# Side-chain swaps in a minibinder against a sigma factor

The target is an RNA polymerase sigma factor from Bacillales, a type of protein that guides bacterial RNA polymerase to promoters.

Target sequence: MSDHYSIRFQKVYEEYSDKVYGYLLLLTGKKEVAEDLTQETFLRVYKHIHQFNGDSQIFTWIVKIARNVAIDHLRRRRRLRFFSLDKYVIESCQPSPVEIIVKGEKTSLLYKGIKSLKLNYQEVLILRKIKEFSIKETALILGWSESKVKITTSRAMAALKKELKRRGEIIEEII

Starting binder, 63 residues: MNWKDIRWVQFIALQVGIRLVKGQRKKAIKYLEEQRAKLPPDKREEMVYKTLRRAARIYRQLQ

Modelled complex:
Amino acid sequence: MSDHYSIRFQKVYEEYSDKVYGYLLLLTGKKEVAEDLTQETFLRVYKHIHQFNGDSQIFTWIVKIARNVAIDHLRRRRRLRFFSLDKYVIESCQPSPVEIIVKGEKTSLLYKGIKSLKLNYQEVLILRKIKEFSIKETALILGWSESKVKITTSRAMAALKKELKRRGEIIEEII
Amino acid sequence: MNWKDIRWVQFIALQVGIRLVKGQRKKAIKYLEEQRAKLPPDKREEMVYKTLRRAARIYRQLQ
């Protein structure tokens, strides 16, 4: 057997690539970005899978890589904004991937509410409430303490509740 | 292209790129041709082109 890590990697890709794409789509809001970041994620998985020692579920470890890939992408876009207006346009025109990830109008409003929050709140809500990772798993993925996950989840839920009330009042007035 | 087609392109490109990094050029070409043969004829040109572009990028990133 020339490379048992190649077989292990193939199984990991087959099991988790759709789930990683879905996570990155929720986090970035753009299909083409999520596709490219999924590819980058599994390239890093391939490079580092021999170092995975089972301290966590393998999916949790992969999502940590995916999150880091997404954050690196966001940092690159910010640095490149000096040479273009893309940052201002992109931030103002972020589409919702509602039809792909969430089903129904009520769930779409929930996701739109989440995406209006600051990034830390978005990240913790996506992991804790949409993907249903535990506090411990979420802490591993984000590189936070479990205490920070608990506190930030509570604050993010409060911010989300306020935002949904504002959106619900607007919708009722239109109807 | 939908995500299913892109997933195919990404996976095949990874497998080709990995073989290229290992110095296994003949095996990479053989693998790609085997996967190309499984595609509907009307999709072959586009999907193989996108696979090769992505494999070249992966090869450079894995160096």

The site lies on the target's helices, spanning Phe9 to Tyr21 and Glu35 to Lys47, and mixes acidic side chains with aromatic and other nonpolar ones. The binder meets it with its first and third helices. All structures and binding effects here are model predictions, and experiments might show something different.

Each variant is built on, and compared with, the best design so far, called the template. All swaps are in the binder, and target residues are marked as such.

## Ile58Glu

Q: Ile58, in the third helix, grazes target Gln39 and Leu43. What does Ile58Glu do to predicted affinity?

A: Lowers it sharply, leaving no reliable bound arrangement. A carboxylate is probably unwelcome beside a leucine on an already acidic helix. The starting design remains the template.

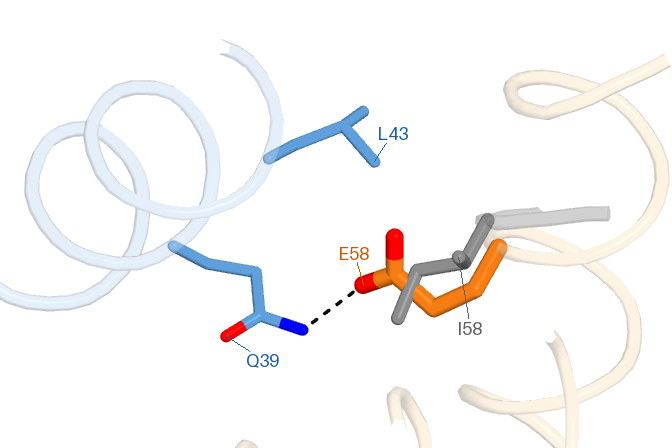
Ile58Glu beside target Gln39 and Leu43, with the old side chain gray, the new one orange and target residues blue. Throughout, dashed lines are the polar contacts of just the one model drawn; the text goes by what most predictions agree on, which may be fewer bonds.

## Gln10Glu

Q: Gln10, in the binder's first helix, hydrogen-bonds to the backbone of target Glu35 and rests against target Gln39. Does Gln10Glu send modelled binding up, down or flat?

A: Far down, and the binder cannot be placed with confidence. Glutamate keeps the shape but cannot donate a hydrogen bond, and nearby target acids likely repel it.

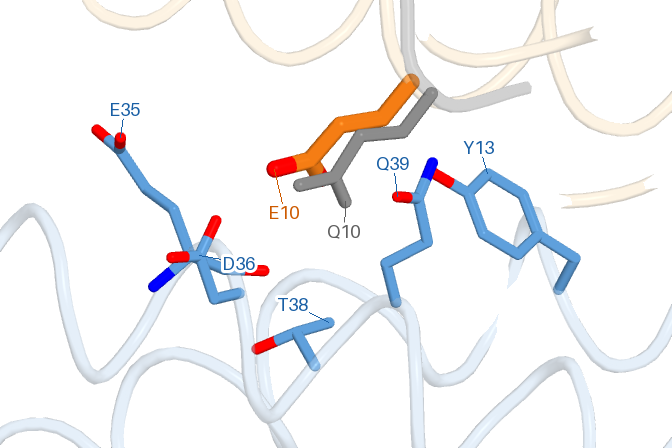
Gln10Glu among target Tyr13, Glu35, Asp36 and Gln39.

## Gln15Leu and Ile58Gln

Q: Gln15, in the first helix, brushes target Phe9, as Ile58 does target Gln39 and Leu43. Does Gln15Leu with Ile58Gln gain or lose predicted affinity?

A: It loses a great deal, and no dependable complex emerges. Both polar replacements of Ile58 accompany large losses, suggesting a nonpolar preference, although Gln15Leu could also be responsible here.

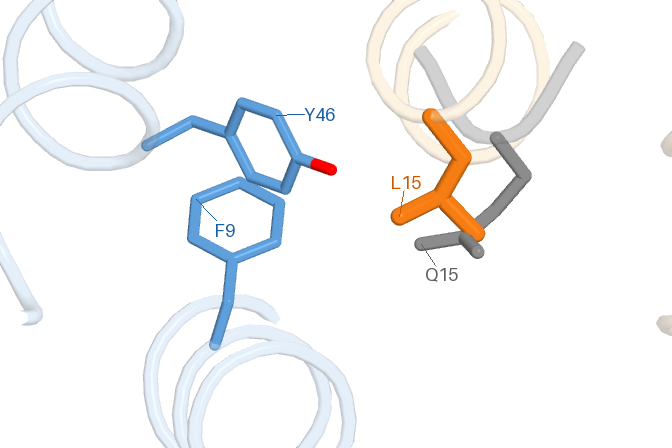
Gln15Leu near target Phe9 and Tyr46.

## Phe11Trp

Q: Phe11, in the first helix, lies against target Gln10 and Tyr13. Would you expect Phe11Trp to push computed affinity up or down?

A: Up, and this variant becomes the template. Trp11 keeps both contacts and reaches target Phe9, while binder Arg7 gains hydrogen bonds to the target's Ser17 and Glu14 backbone. The larger ring probably covers this aromatic patch more fully.

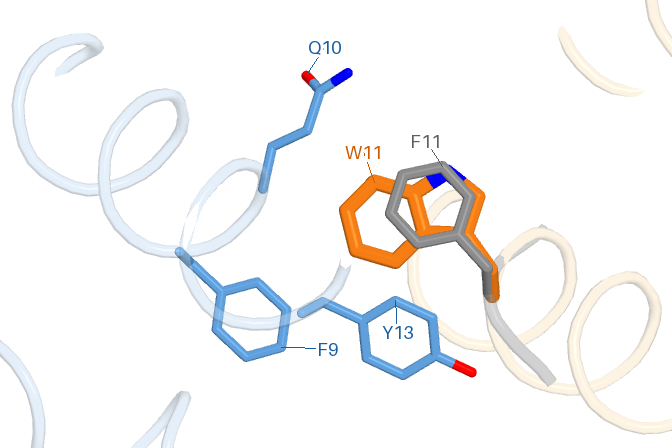
Phe11Trp with target Phe9, Gln10 and Tyr13.

## Ile18Phe and Lys22Ser

Q: Further along that helix, Ile18 contacts target Tyr46, and Lys22 skims target Met1, Ser6 and Tyr46. How would you characterise the predicted outcome of Ile18Phe with Lys22Ser?

A: Impaired binding. Phe18 keeps target Tyr46 and adds target Phe9, Ser22 has no lasting partner, and the backbone of binder Gln61 gains a hydrogen bond to target Lys47. These contacts do not explain the decline.

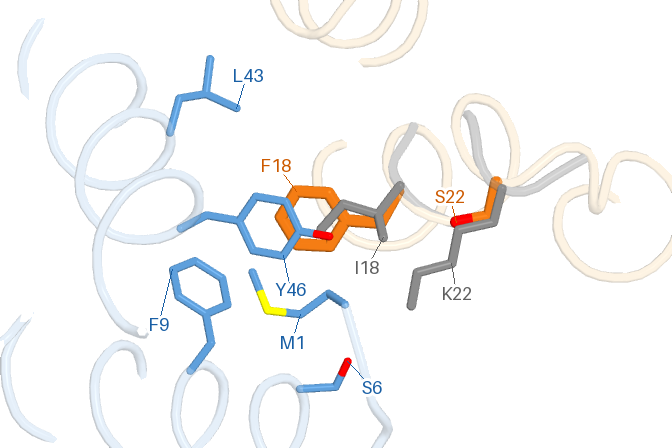
Ile18Phe and Lys22Ser near target Met1, Ser6, Phe9 and Tyr46.

## Ile6Met and Arg57Tyr

Q: Ile6, in the first helix, leans on target Glu35, and Arg57, in the third, just reaches target Gln39. What do Ile6Met and Arg57Tyr do to predicted affinity?

A: Raise it, so both enter the template. Met6 stays against target Glu35. Tyr57 meets target Phe82 and hydrogen-bonds to target Glu40, which loses its bond to binder Gln61. Tyrosine's ring and hydroxyl plausibly suit this mixed surface, but neither swap is tested alone.

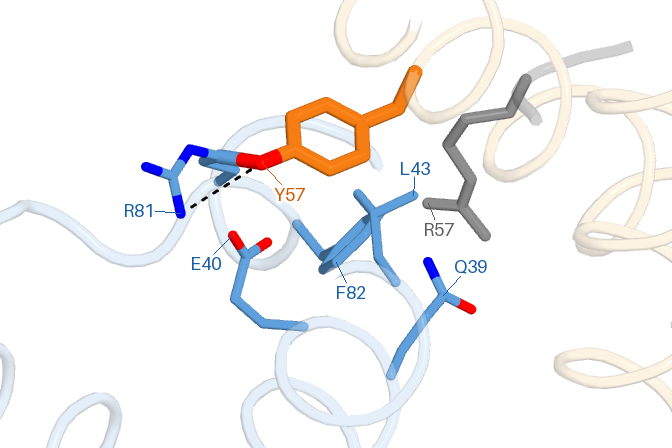
Arg57Tyr with target Gln39, Glu40 and Phe82.

## Met1Leu

Q: Binder Met1, in the opening loop, hydrogen-bonds through its backbone to target Lys31. Up, down or flat: how does Met1Leu affect modelled binding?

A: Flat, so the template keeps methionine. Leu1 makes the same bond, presumably because a backbone contact depends little on the side chain.

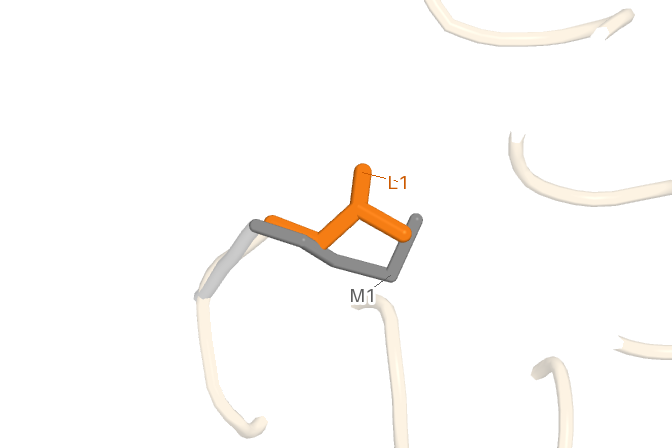
Met1Leu, with no target residue close enough to be drawn.

## Leu62Val

Q: Leu62, near the end of the third helix, nestles against target Leu43, Tyr46 and Lys47. Does Leu62Val gain or lose computed affinity?

A: It loses heavily. Val62 only grazes target Leu43 and Lys47. Valine is also nonpolar, but it is shorter and less comfortable in a helix, so it probably cannot fill the same space.

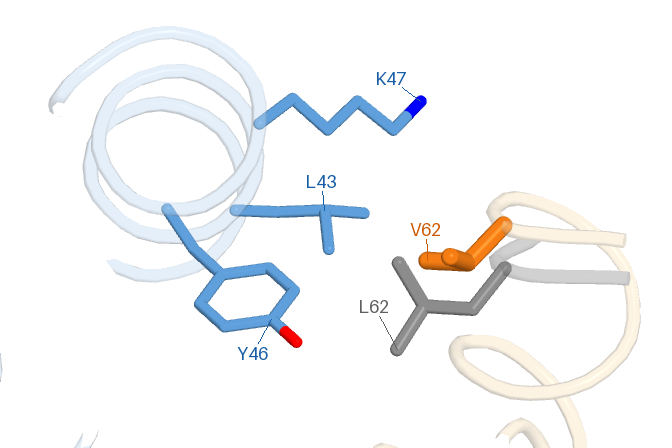
Leu62Val beside target Leu43, Tyr46 and Lys47.

## Arg54Leu and Tyr57Arg

Q: Arg54, in the third helix, forms a salt bridge with target Asp36 and a hydrogen bond with target Gln39. Tyr57 engages target Glu40 and Phe82. In your view, do Arg54Leu and Tyr57Arg push predicted affinity up or down?

A: Down. Leu54 touches target Gln39 and Arg57 hydrogen-bonds to it, but the other contacts vanish. Losing links to the target's acids is a likely cost, though each swap's share is unknown.

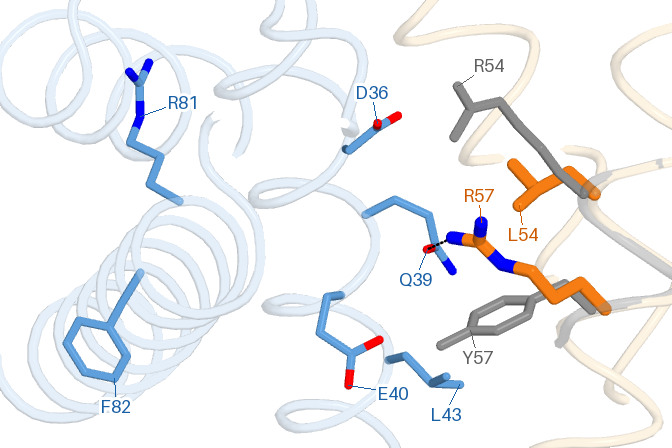
Arg54Leu and Tyr57Arg with target Asp36, Gln39, Glu40 and Phe82.

## Met6Lys

Q: Met6 lies along target Glu35. Characterise the modelled outcome of Met6Lys.

A: Severely impaired binding. Lys6 keeps that contact and even adds a salt bridge, but binder Met1 loses its bond to target Lys31, and binder Leu14 parts from target Phe9. The ion pair may not repay the cost of stripping water from a charge.

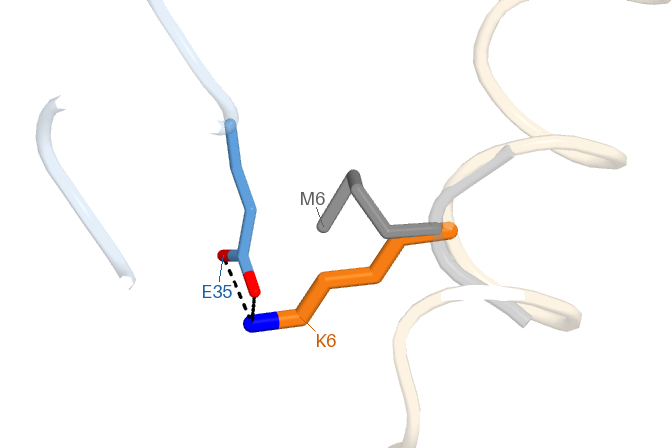
Met6Lys beside target Glu35.

## Arg7Ile

Q: Arg7, in the first helix, forms a salt bridge with target Asp18 and hydrogen bonds with target Tyr13, Glu14 and Ser17. What does Arg7Ile do to predicted affinity?

A: Lowers it greatly, and the bound position becomes uncertain. A short hydrocarbon presumably cannot replace arginine's reach, charge and hydrogen-bond donors.

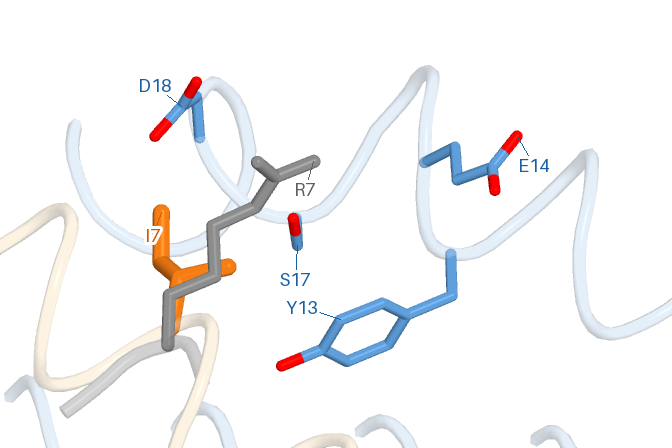
Arg7Ile with target Tyr13, Glu14, Ser17 and Asp18.

## Gln10Met

Q: In this template, binder Gln10 hydrogen-bonds to the target backbone at Glu35 and Gln39. Is computed binding up, down or flat with Gln10Met?

A: Flat, and the template stands. Met10 rests against both residues without those bonds, suggesting that nonpolar contact can substitute for them.

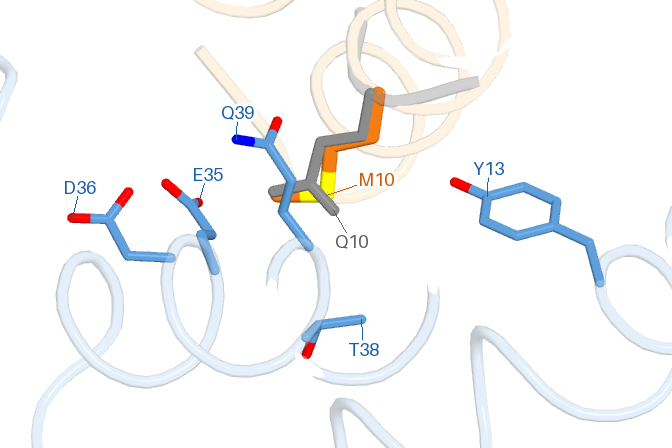
Gln10Met among target Tyr13, Glu35 and Gln39.

## Lys22Tyr and Tyr57Asn

Q: Lys22 lightly contacts target Met1, Ser6 and Tyr46, while Tyr57 meets target Glu40 and Phe82. Does Lys22Tyr with Tyr57Asn gain or lose predicted affinity?

A: It loses substantially. Tyr22 merely brushes target Tyr46, and Asn57 makes no persistent contact. Asparagine is probably too short to do tyrosine's job, though Lys22Tyr may contribute.

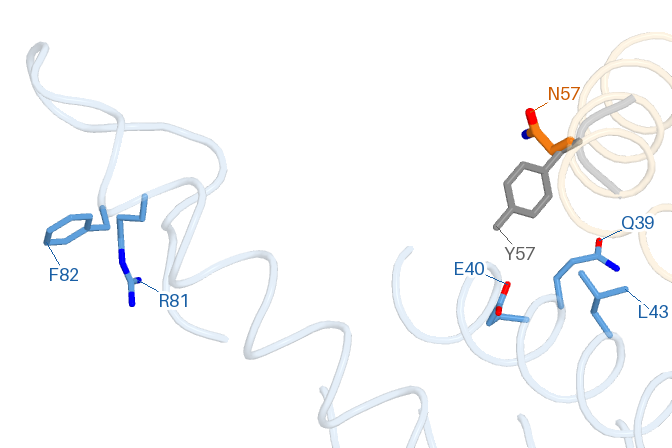
Tyr57Asn near target Gln39, Glu40 and Phe82.

## Ile18Val and Tyr57His

Q: Ile18 sits against target Tyr46, and Tyr57 spans target Glu40 and Phe82. Would you say Ile18Val with Tyr57His pushes modelled affinity up or down?

A: Down. Val18 retains its partner, but His57 only skims target Gln39 and Glu40, and binder Leu14 loses target Leu43. Either smaller side chain could be loosening the fit.

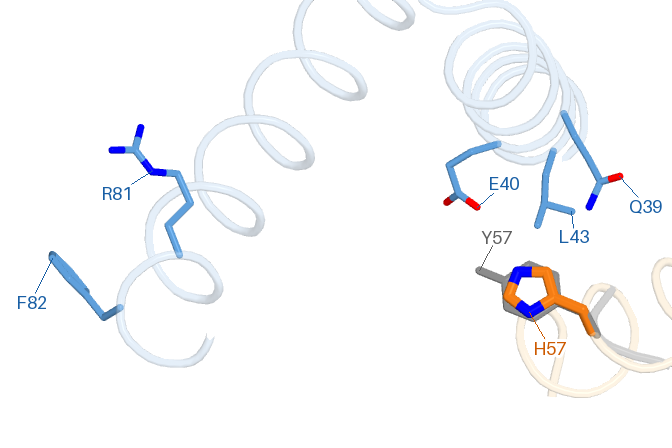
Tyr57His near target Gln39, Glu40 and Phe82.

## Tyr49Asn

Q: Tyr49, in the third helix, has no consistent contact with the target. How would you describe the predicted outcome of Tyr49Asn?

A: Essentially unchanged binding, so the swap is not kept. Asn49 also finds no partner, which likely explains why the change matters so little.

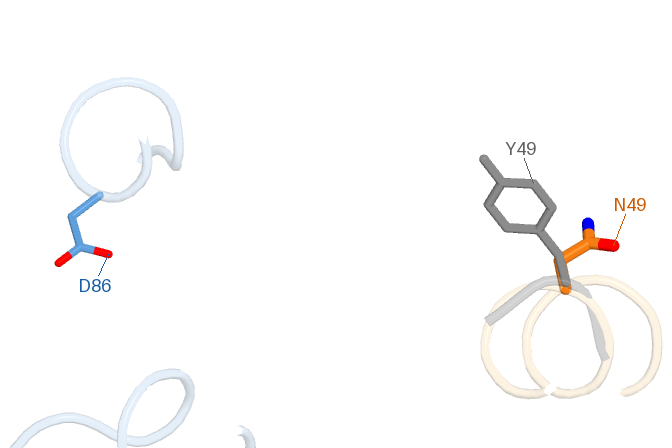
Tyr49Asn with target Asp86.

## Arg53Pro and Leu62Tyr

Q: In the third helix, Arg53 grazes target Leu85 and Asp86, and Leu62 fits against target Leu43, Tyr46 and Lys47. What do Arg53Pro and Leu62Tyr do to computed affinity?

A: Lower it steeply. Pro53 makes no lasting contact, Tyr62 keeps only target Lys47, and binder Arg54 loses its salt bridge to target Asp36. Proline may distort the helix and tyrosine may be too bulky, but the effects cannot be separated.

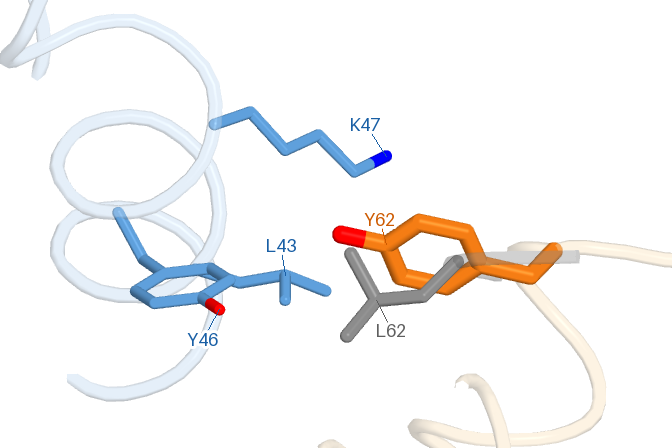
Leu62Tyr beside target Leu43, Tyr46 and Lys47.

## Gln10Ile

Q: Binder Gln10 still bonds to the target backbone at Glu35 and Gln39. Up, down or flat: how does Gln10Ile affect predicted binding?

A: Up, and it joins the template. Ile10 presses against target Tyr13 and Gln39, and binder Ile58 now settles against that glutamine too. Since methionine only matches glutamine here, isoleucine's compact, branched shape probably matters alongside its nonpolar character.

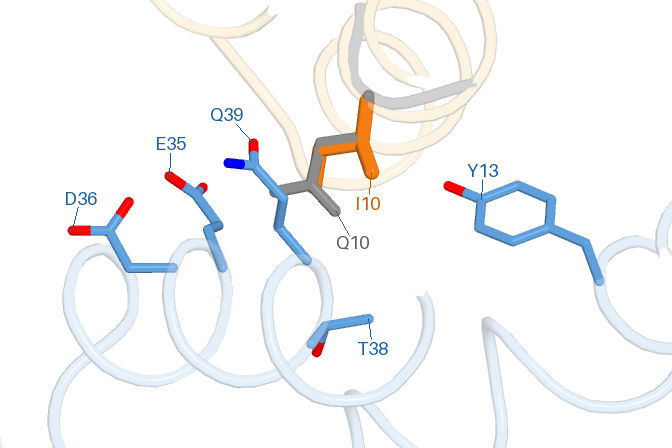
Gln10Ile among target Tyr13, Glu35 and Gln39.

## Lys4Arg

Q: Lys4, early in the first helix, has no regular partner on the target. Does Lys4Arg gain or lose modelled affinity?

A: Neither; affinity is about the same, and the template keeps lysine. Arg4 preserves the charge and likewise stays free. Binder Trp3 loses some contact with target Asp18, apparently at little cost.

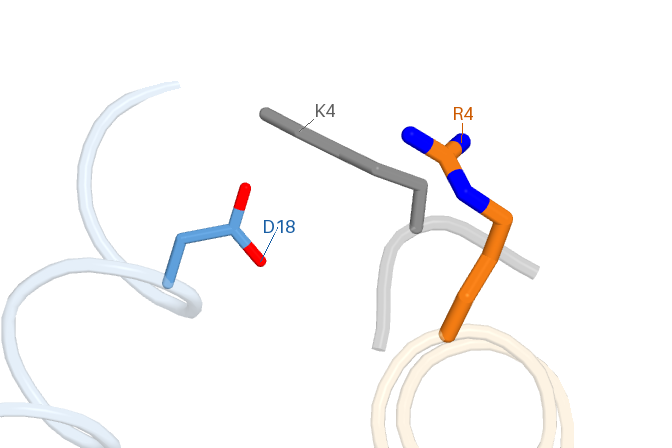
Lys4Arg with target Asp18.

## Arg7Val

Q: Arg7 links target Tyr13, Glu14, Ser17 and Asp18. In your opinion, does Arg7Val push predicted affinity up or down?

A: Far down. Val7 keeps only target Tyr13, through a backbone hydrogen bond and close contact. As with isoleucine here, the likely cause is losing the salt bridge and side-chain hydrogen bonds.

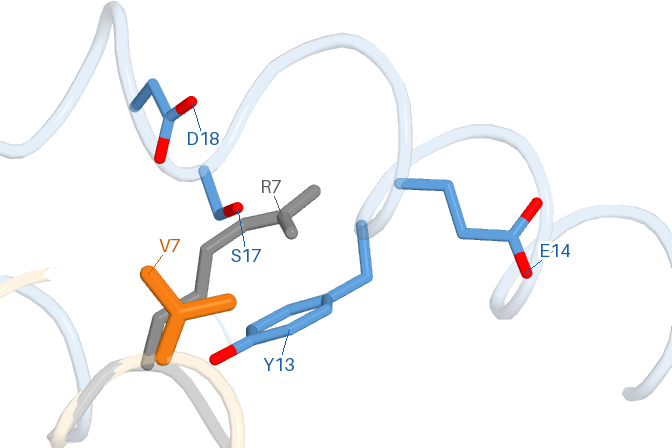
Arg7Val with target Tyr13, Glu14, Ser17 and Asp18.

## The resulting design

The best design carries Ile6Met, Gln10Ile, Phe11Trp and Arg57Tyr. It is predicted to bind far better than the start, with a confidently modelled interface.

Final sequence: MNWKDMRWVIWIALQVGIRLVKGQRKKAIKYLEEQRAKLPPDKREEMVYKTLRRAAYIYRQLQ

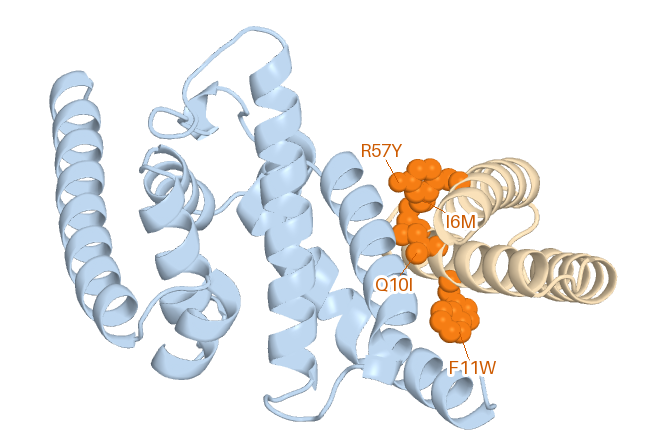
The whole final complex, with the target pale blue, the binder pale orange and side chains that differ from the start as orange spheres.

## What this target wants from a binder

On the binder's first helix, the predictions favor arginine at position 7, facing target Ser17 and Asp18, with nonpolar neighbors around it. Position 10 does best with branched isoleucine against target Tyr13 and Gln39, position 11 with tryptophan's broad ring over target Phe9 and Tyr13, and position 6 with an uncharged chain such as methionine. Trp3 near target Tyr21, Leu14 on target Leu43 and Ile18 on target Tyr46 complete this face, though none is varied alone.

On the third helix, they favor leucine at position 62, against target Leu43, Tyr46 and Lys47, and nonpolar isoleucine at 58. Arg54 and Tyr57 appear to suit target Asp36 and Glu40, although that evidence comes from paired swaps.

The predictions disfavor glutamate at binder positions 10 and 58, lysine at 6, short nonpolar chains at 7, valine at 62 and probably proline within the third helix. The swaps tried at 1, 4 and 49 matter little. Overall, they favor a close nonpolar fit around a few well-placed polar links, and an added salt bridge is no guarantee of improvement.